A surface of glycine-rich loops gives a binder few side chains to grip, so it has to make use of bare backbone, small hydrophobic patches and scattered charges. That was the problem posed by this site on the polymer-forming cytoskeletal protein from Rhizobium. Every structure and binding outcome described here was computed, and none was measured.

The target sequence was: MDDLNANIDGSIVLDRDVRFFGSVAGTLTVPAGRRFELHGSVGKDLIVEKGAAAIVAGIVHGTLINKGGDVLLTGVAERLEDRDPARPTRREAVS

The starting design was a helical minibinder of 71 residues: SNREFVDMLAEIMKVLTENGLDPEAFVEIVQVVAGGGLEDKDYEKIMKILREAGYSEDVVEKVREIFEKYR

Predicted starting complex, target first:
């Protein structure tokens, strides 16, 4: 898993497993088979495809859209949309 | 919808990025907000996190102003 600290001025579809500490102005997509950790921010939507995995510890300014991946939300998203009721986004606050 | 929390954290992240983002400090601040919201005790935890991470009092004051804006 690659650590990435960058400011991306658009939208991106991941092509590798990433732990992200920077910012994306647009939408970030985690395709099937990928793992993602958000420790920074996504300016629009975070889309997690079926068969993907994500730990969302940072900020999603738009919607966290879970299409059926393995998603843990410990950070904050404006909205949460679970599109596969069999695999809802899990939430755990770390105190 | 968590719009207030997201907007507040985004402003805080911008201030920290301009002053040398400490990713562990930011994650701790996010967890304080996600866990409790915008109470006085959350404000005190955030200020302590910033000072322990080594941010200047100028940065701490800017974050304080952001927190008060969303309180």
């Amino acid at each position: 898993m690659d650590d990435l600290n960058a400011n991306i001025d658009g939208s991106i579809v991941l092509d590798r497993d990433v732990r992200f500490f920077g910012s994306v102005a647009g939408t970030l997509t985690v395709p099937a088979g990928r793992r993602f950790e958000l420790h920074g921010s996504v300016g629009k939507d975070l889309i997690v495809e079926k068969g993907a995995a994500a730990i969302v510890a940072g900020i999603v300014h738009g919607t966290l859209i879970n299409k059926g991946g393995d998603v843990l939300l410990t950070g904050v998203a404006e909205r949460l949309e679970d599109r596969d009721p069999a695999r809802p986004t899990r939430r755990e606050a770390v105190s | 919808s968590n719009r207030e929390f997201v907007d507040m954290l985004a402003e805080i992240m911008k201030v920290l990025t301009e002053n040398g983002l400490d990713p562990e400090a930011f994650v701790e601040i996010v967890q304080v907000v996600a866990g409790g919201g915008l109470e006085d005790k959350d404000y005190e935890k955030i200020m302590k996190i910033l000072r322990e991470a080594g941010y200047s009092e100028d940065v701490v004051e800017k974050v304080r102003e952001i927190f008060e804006k969303y309180r």

In the starting model, binder N2 and R3 lay beside target E78, while V6, L9 and M13 of the first helix ran across target V76, I59 and G40. The second helix stretched from target F21 to V94.

The first step was F26Y, in the binder's second helix, and it gave a lower predicted affinity. The phenylalanine had rested against target I59, whereas the tyrosine variant could not be placed reliably. I suspect the added hydroxyl was costly to bury beside a hydrocarbon side chain. The starting design remained the parent sequence, the base for further swaps until one improved on it.

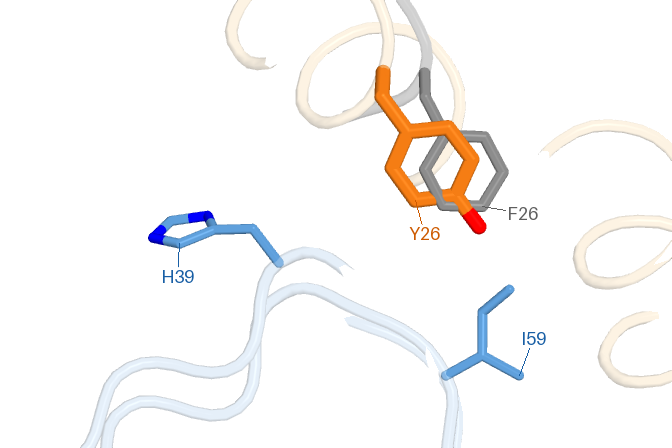
F26Y beside target H39 and I59, with the old side chain in gray, the new one in orange and target residues in blue. Here and below, any dashes link polar atoms that lie close in one sampled model; the text goes by what most predictions agree on, which may be fewer bonds.

Q31F, further along that helix, seemed to diminish the modelled affinity. Glutamine had leaned on target V94, but with phenylalanine no dependable binding mode emerged. A neighboring valine apparently did not make this a good place for a rigid aromatic ring, and the swap was dropped.

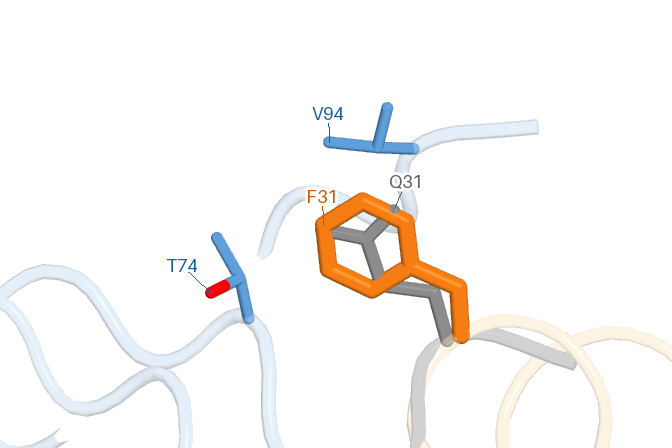
Q31F laid onto the earlier design's pose, near target T74 and V94.

M13R, in the first helix, left the design a much stronger predicted binder. Methionine had simply lain against target G40, while arginine hydrogen-bonded to the backbone of target F21 and G22. A glycine-rich loop leaves its carbonyls accessible, which probably suited a long side chain tipped with donors. This variant became the parent sequence.

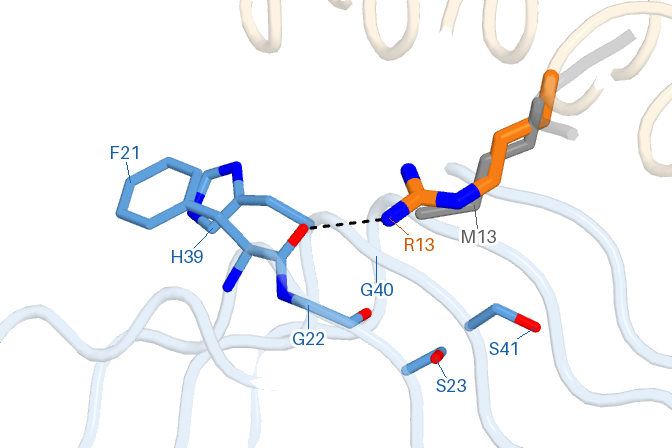
M13R with target F21, G22, S23 and the H39 to S41 segment.

In the modelled complex, the N2L variant bound far less favorably than the parent sequence. From the binder's N-terminal loop, asparagine had hydrogen-bonded to the backbone of target A77 and touched E78. Leucine is similar in size but has no polar group, which may explain why the variant found no convincing placement.

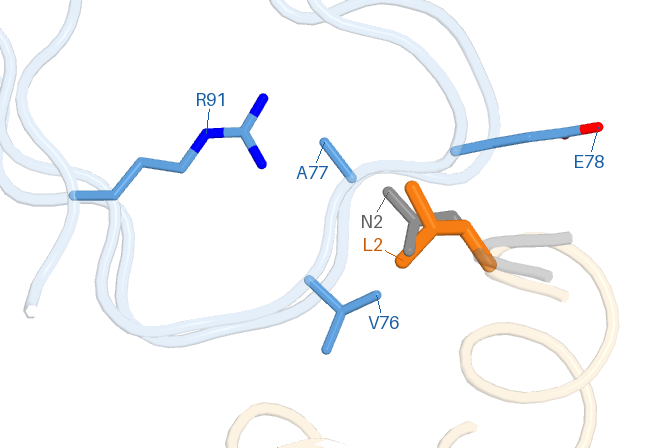
N2L beside target V76, A77, E78 and R91.

Introduced into the second helix, Q31R improved the predicted affinity. Glutamine had only grazed target T74 and V94, whereas arginine formed a salt bridge with target E92. Reach and positive charge seem to have offered what the earlier phenylalanine could not, and R31 was carried forward.

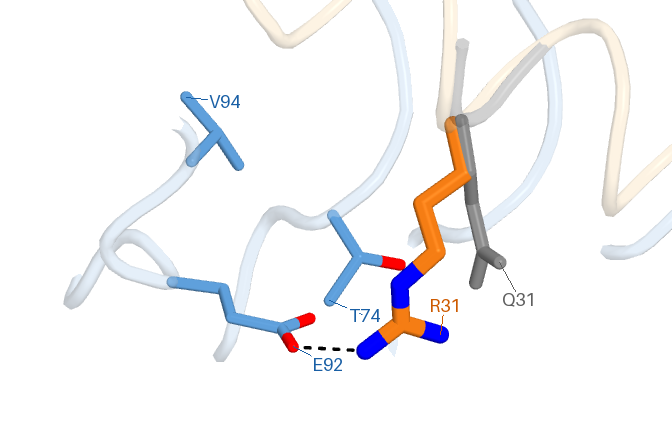
Q31R with target T74, E92 and V94.

The paired swaps A34K and G35S appeared to cut the computed affinity sharply. In the second helix, A34 had sat against target G75 and G35 had brushed V94, but the variant had no trustworthy pose. Lysine may have been too large for so close an approach, though its effect could not be separated from the serine's.

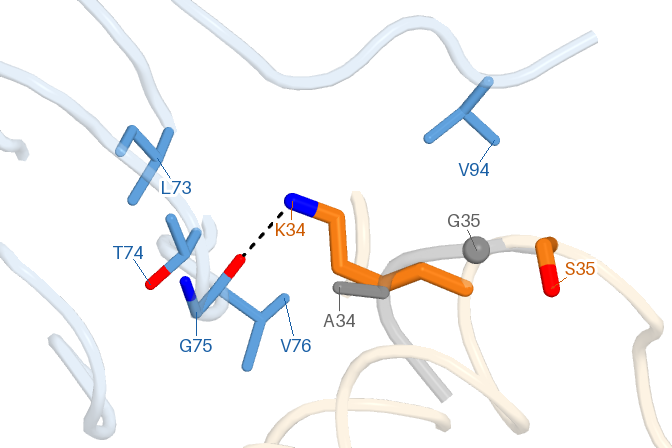
A34K and G35S near target L73 to V76 and V94.

R31M made the design a much weaker binder in the prediction. The salt bridge to target E92 was no longer possible, and the binder's position became uncertain. Methionine keeps much of arginine's length and flexibility, so the charged tip was probably what mattered.

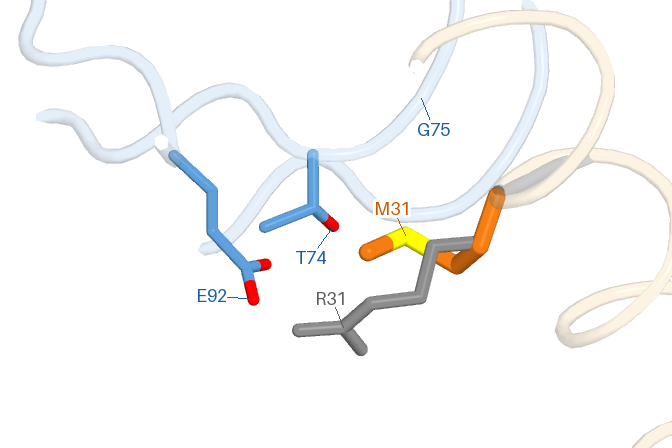
R31M superimposed on the earlier design's pose, with target T74, G75 and E92.

With R3H and P23L together, modelled binding was far less favorable than for the parent sequence. Binder R3 had lain along target E78, and P23, early in the second helix, against target F21. The variant gave no reliable complex to inspect, so either the shorter side chain at position 3 or the loss of proline's compact ring could have been responsible.

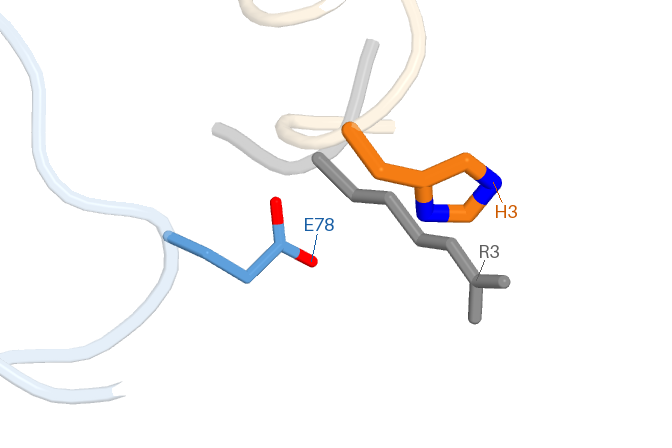
R3H beside target E78.

Combining L9Y with R31N severely compromised the predicted affinity. Leucine in the first helix had covered target I59 and V76, and arginine had paired with target E92; afterwards the docking was unresolved. Losing the charge might have been enough, judging by R31M, so this step said little about tyrosine itself.

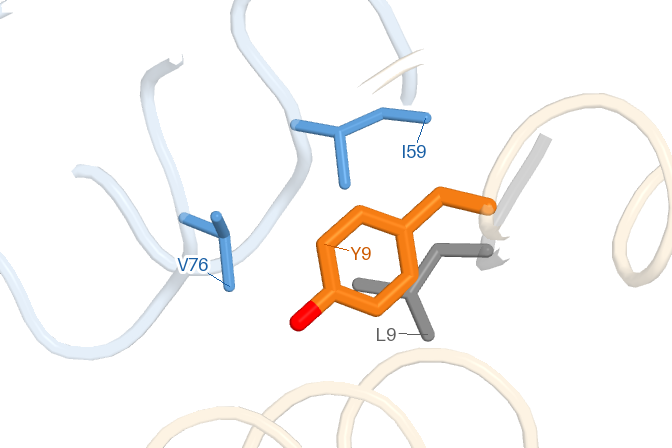
L9Y laid onto the earlier design's pose, next to target I59 and V76.

V6M seemed to reduce the modelled affinity greatly. This first-helix valine had nestled among target H61, V76, A77 and E78, and the methionine variant had no well-defined pose. A short, branched side chain presumably fitted where a longer one held the surfaces apart.

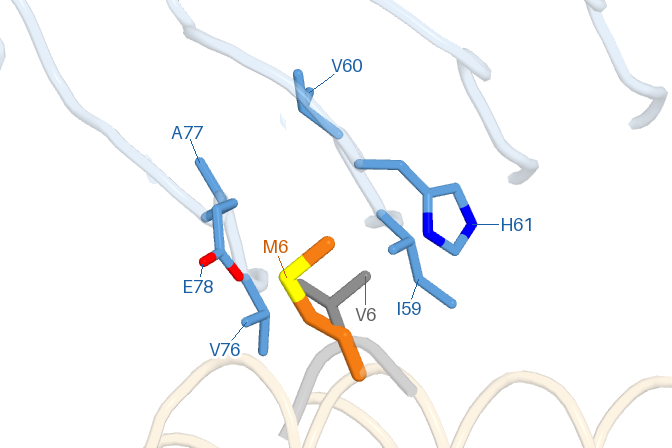
V6M among target I59 to H61 and V76 to E78.

N2R together with R13M left a weaker predicted binder. Arginine at position 2 kept the hydrogen bond to the target's A77 backbone and the contact with E78. Methionine at 13 traded the bonds to target F21 and G22 for packing against G40, G58 and I59. The binder also shifted: its F5, P23 and F26 picked up target V76, H39 and G58 respectively, while its V6 lost target H61, V76 and A77. The missing R13 bonds were a plausible cause, though neither swap was isolated here, and neither was kept.

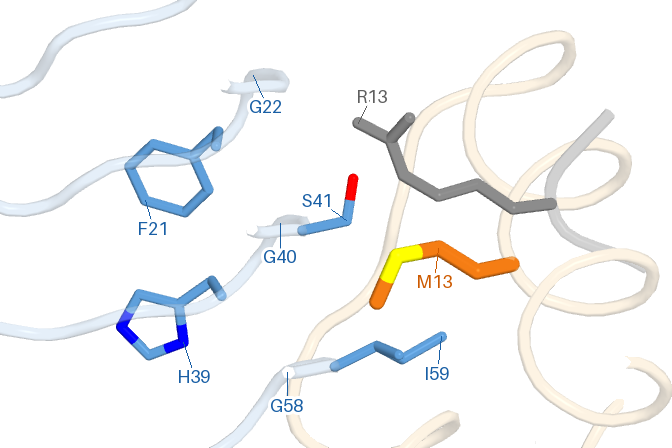
R13M with target F21, G22, G40, G58 and I59.

In the computed complex, the variant carrying E4K and G35Q bound more favorably than the parent sequence. Position 4, in the first helix, made no lasting target contact before or after. At 35, a glycine that had skimmed target V94 gave way to a glutamine hydrogen-bonded to E92, and binder V27 gained contact with target A57. The new bond is the most visible explanation, but lysine could also have helped through longer-range attraction to an acidic target. Both swaps entered the parent sequence.

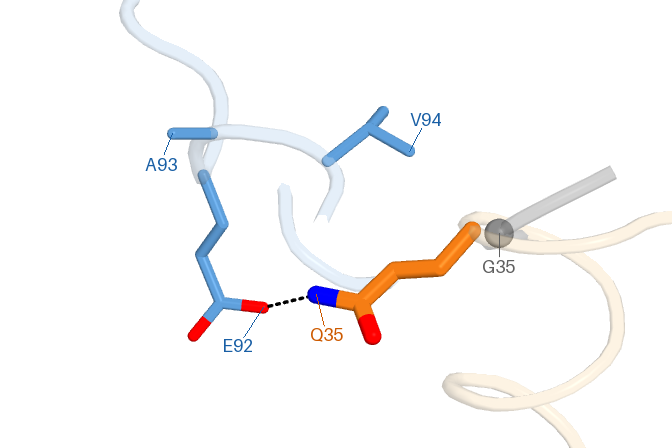
G35Q beside target E92, A93 and V94.

Placed in this background, N2F gave a greatly reduced predicted affinity. Asparagine had fitted against target V76 and E78, with a hydrogen bond to the A77 backbone and a main-chain bond to E78. The variant could not be docked with any certainty, perhaps because a bulky ring with no donor disrupted that polar arrangement.

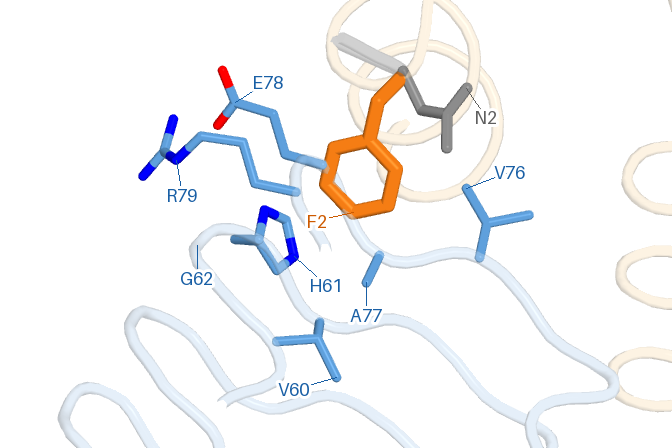
N2F overlaid on the earlier design's pose, near target V60 to G62 and V76 to R79.

R3I with A34H appeared to weaken the computed binding substantially. The parent's R3 had touched target E78 and its A34 target G75, but no credible pose survived the swaps. Histidine may have crowded the glycine, and isoleucine removed a positive charge beside a glutamate; the step could not distinguish these effects.

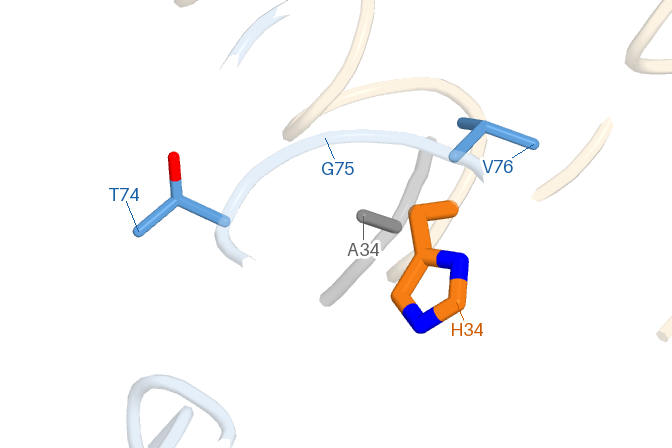
A34H with target T74, G75 and V76.

N2H and A34V together left the design a far weaker binder by prediction. Histidine still touched target E78 but lacked asparagine's hydrogen bonds and its contact with V76. Valine stayed against target G75, as alanine had. The visible losses were at position 2, although a cost from the larger valine could not be excluded.

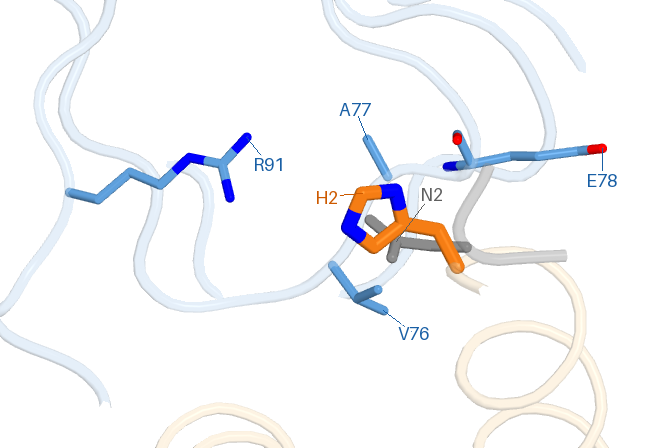
N2H near target V76, A77, E78 and R91.

The Y43L variant was modelled to bind about as favorably as the parent sequence. This position lay in the binder's third helix, where neither side chain engaged the target consistently, which likely explains the indifference. The parent sequence kept its tyrosine.

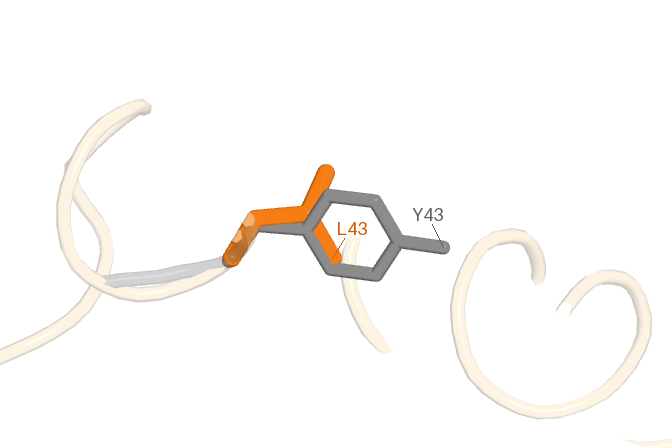
Y43L, with no target residue close enough to be drawn.

Introduced alone, R3Y badly compromised the predicted affinity. Tyrosine still lay against target E78, but binder N2 lost its packing against that residue, and binder A34 lost target G75. Exchanging a flexible cation for a neutral ring may have weakened the attraction to the glutamate and disturbed the seating of both helices.

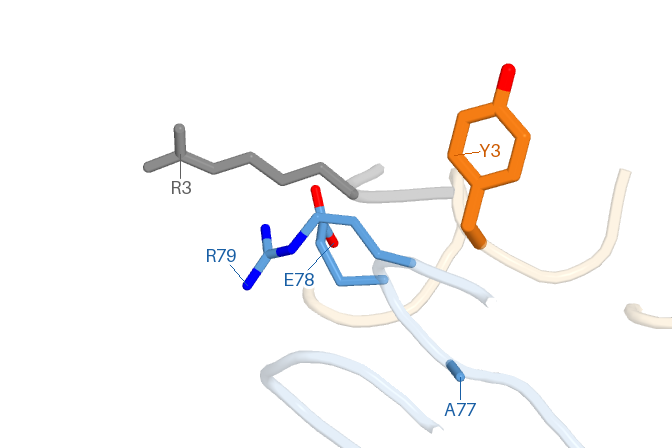
R3Y with target A77, E78 and R79, the old binder laid onto the new pose.

R13M combined with Q35N seemed to lower the modelled affinity steeply. Methionine returned to target G40 without the backbone bonds to F21 and G22. Asparagine, a methylene shorter than glutamine, no longer held target E92, and binder V6 lost target A77. Each swap removed hydrogen bonding, so both may have contributed.

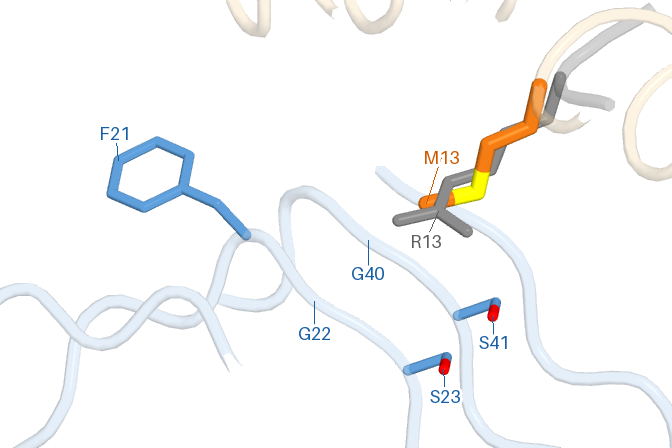
R13M beside target F21 to S23, G40 and S41.

A34E left a much weaker predicted binder. Alanine's methyl had fitted against target G75, whereas the glutamate variant had no reliable placement. A larger, charged group probably could not be accommodated so near the backbone, in keeping with the losses in every paired swap that enlarged this residue.

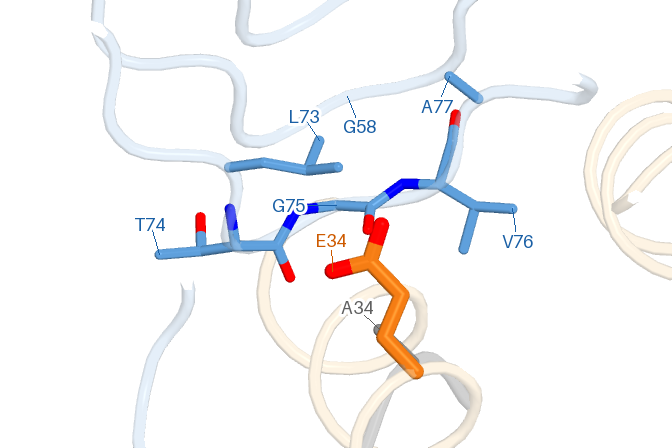
A34E laid onto the earlier design's pose, with target G58 and L73 to A77.

The best design overall carried E4K, M13R, Q31R and G35Q. Its interface was modelled with confidence, and it was predicted to bind far better than the start.

Its sequence was: SNRKFVDMLAEIRKVLTENGLDPEAFVEIVRVVAQGGLEDKDYEKIMKILREAGYSEDVVEKVREIFEKYR

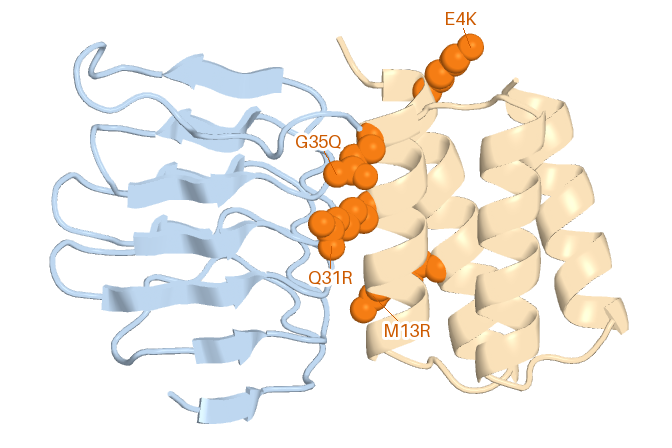
The whole final complex, with the target in pale blue, the binder in pale orange and the side chains that differ from the start as orange spheres.

Taken together, the predictions favored a snug nonpolar center with polar anchors around it. The best-supported anchors were binder R13, bonding to the backbone of target F21 and G22, and binder R31, pairing with target E92. Glutamine at 35 also reached E92, though its benefit was seen only alongside E4K. At the binder's N-terminus, the models preferred asparagine at 2 against the target's A77 and E78 backbone, and arginine at 3 beside E78.

In the center, they favored compact valine at binder position 6, phenylalanine at 26 against target I59, and alanine at 34 against target G75. Binder L9, P23, V27 and V30 completed the packing but were never varied alone. The changes to avoid, on these predictions, were hydrophobic or aromatic replacements for the polar anchors, a hydroxyl on F26, a longer side chain at 6, and bulk or charge at 34, where the helix lay close against the target's backbone.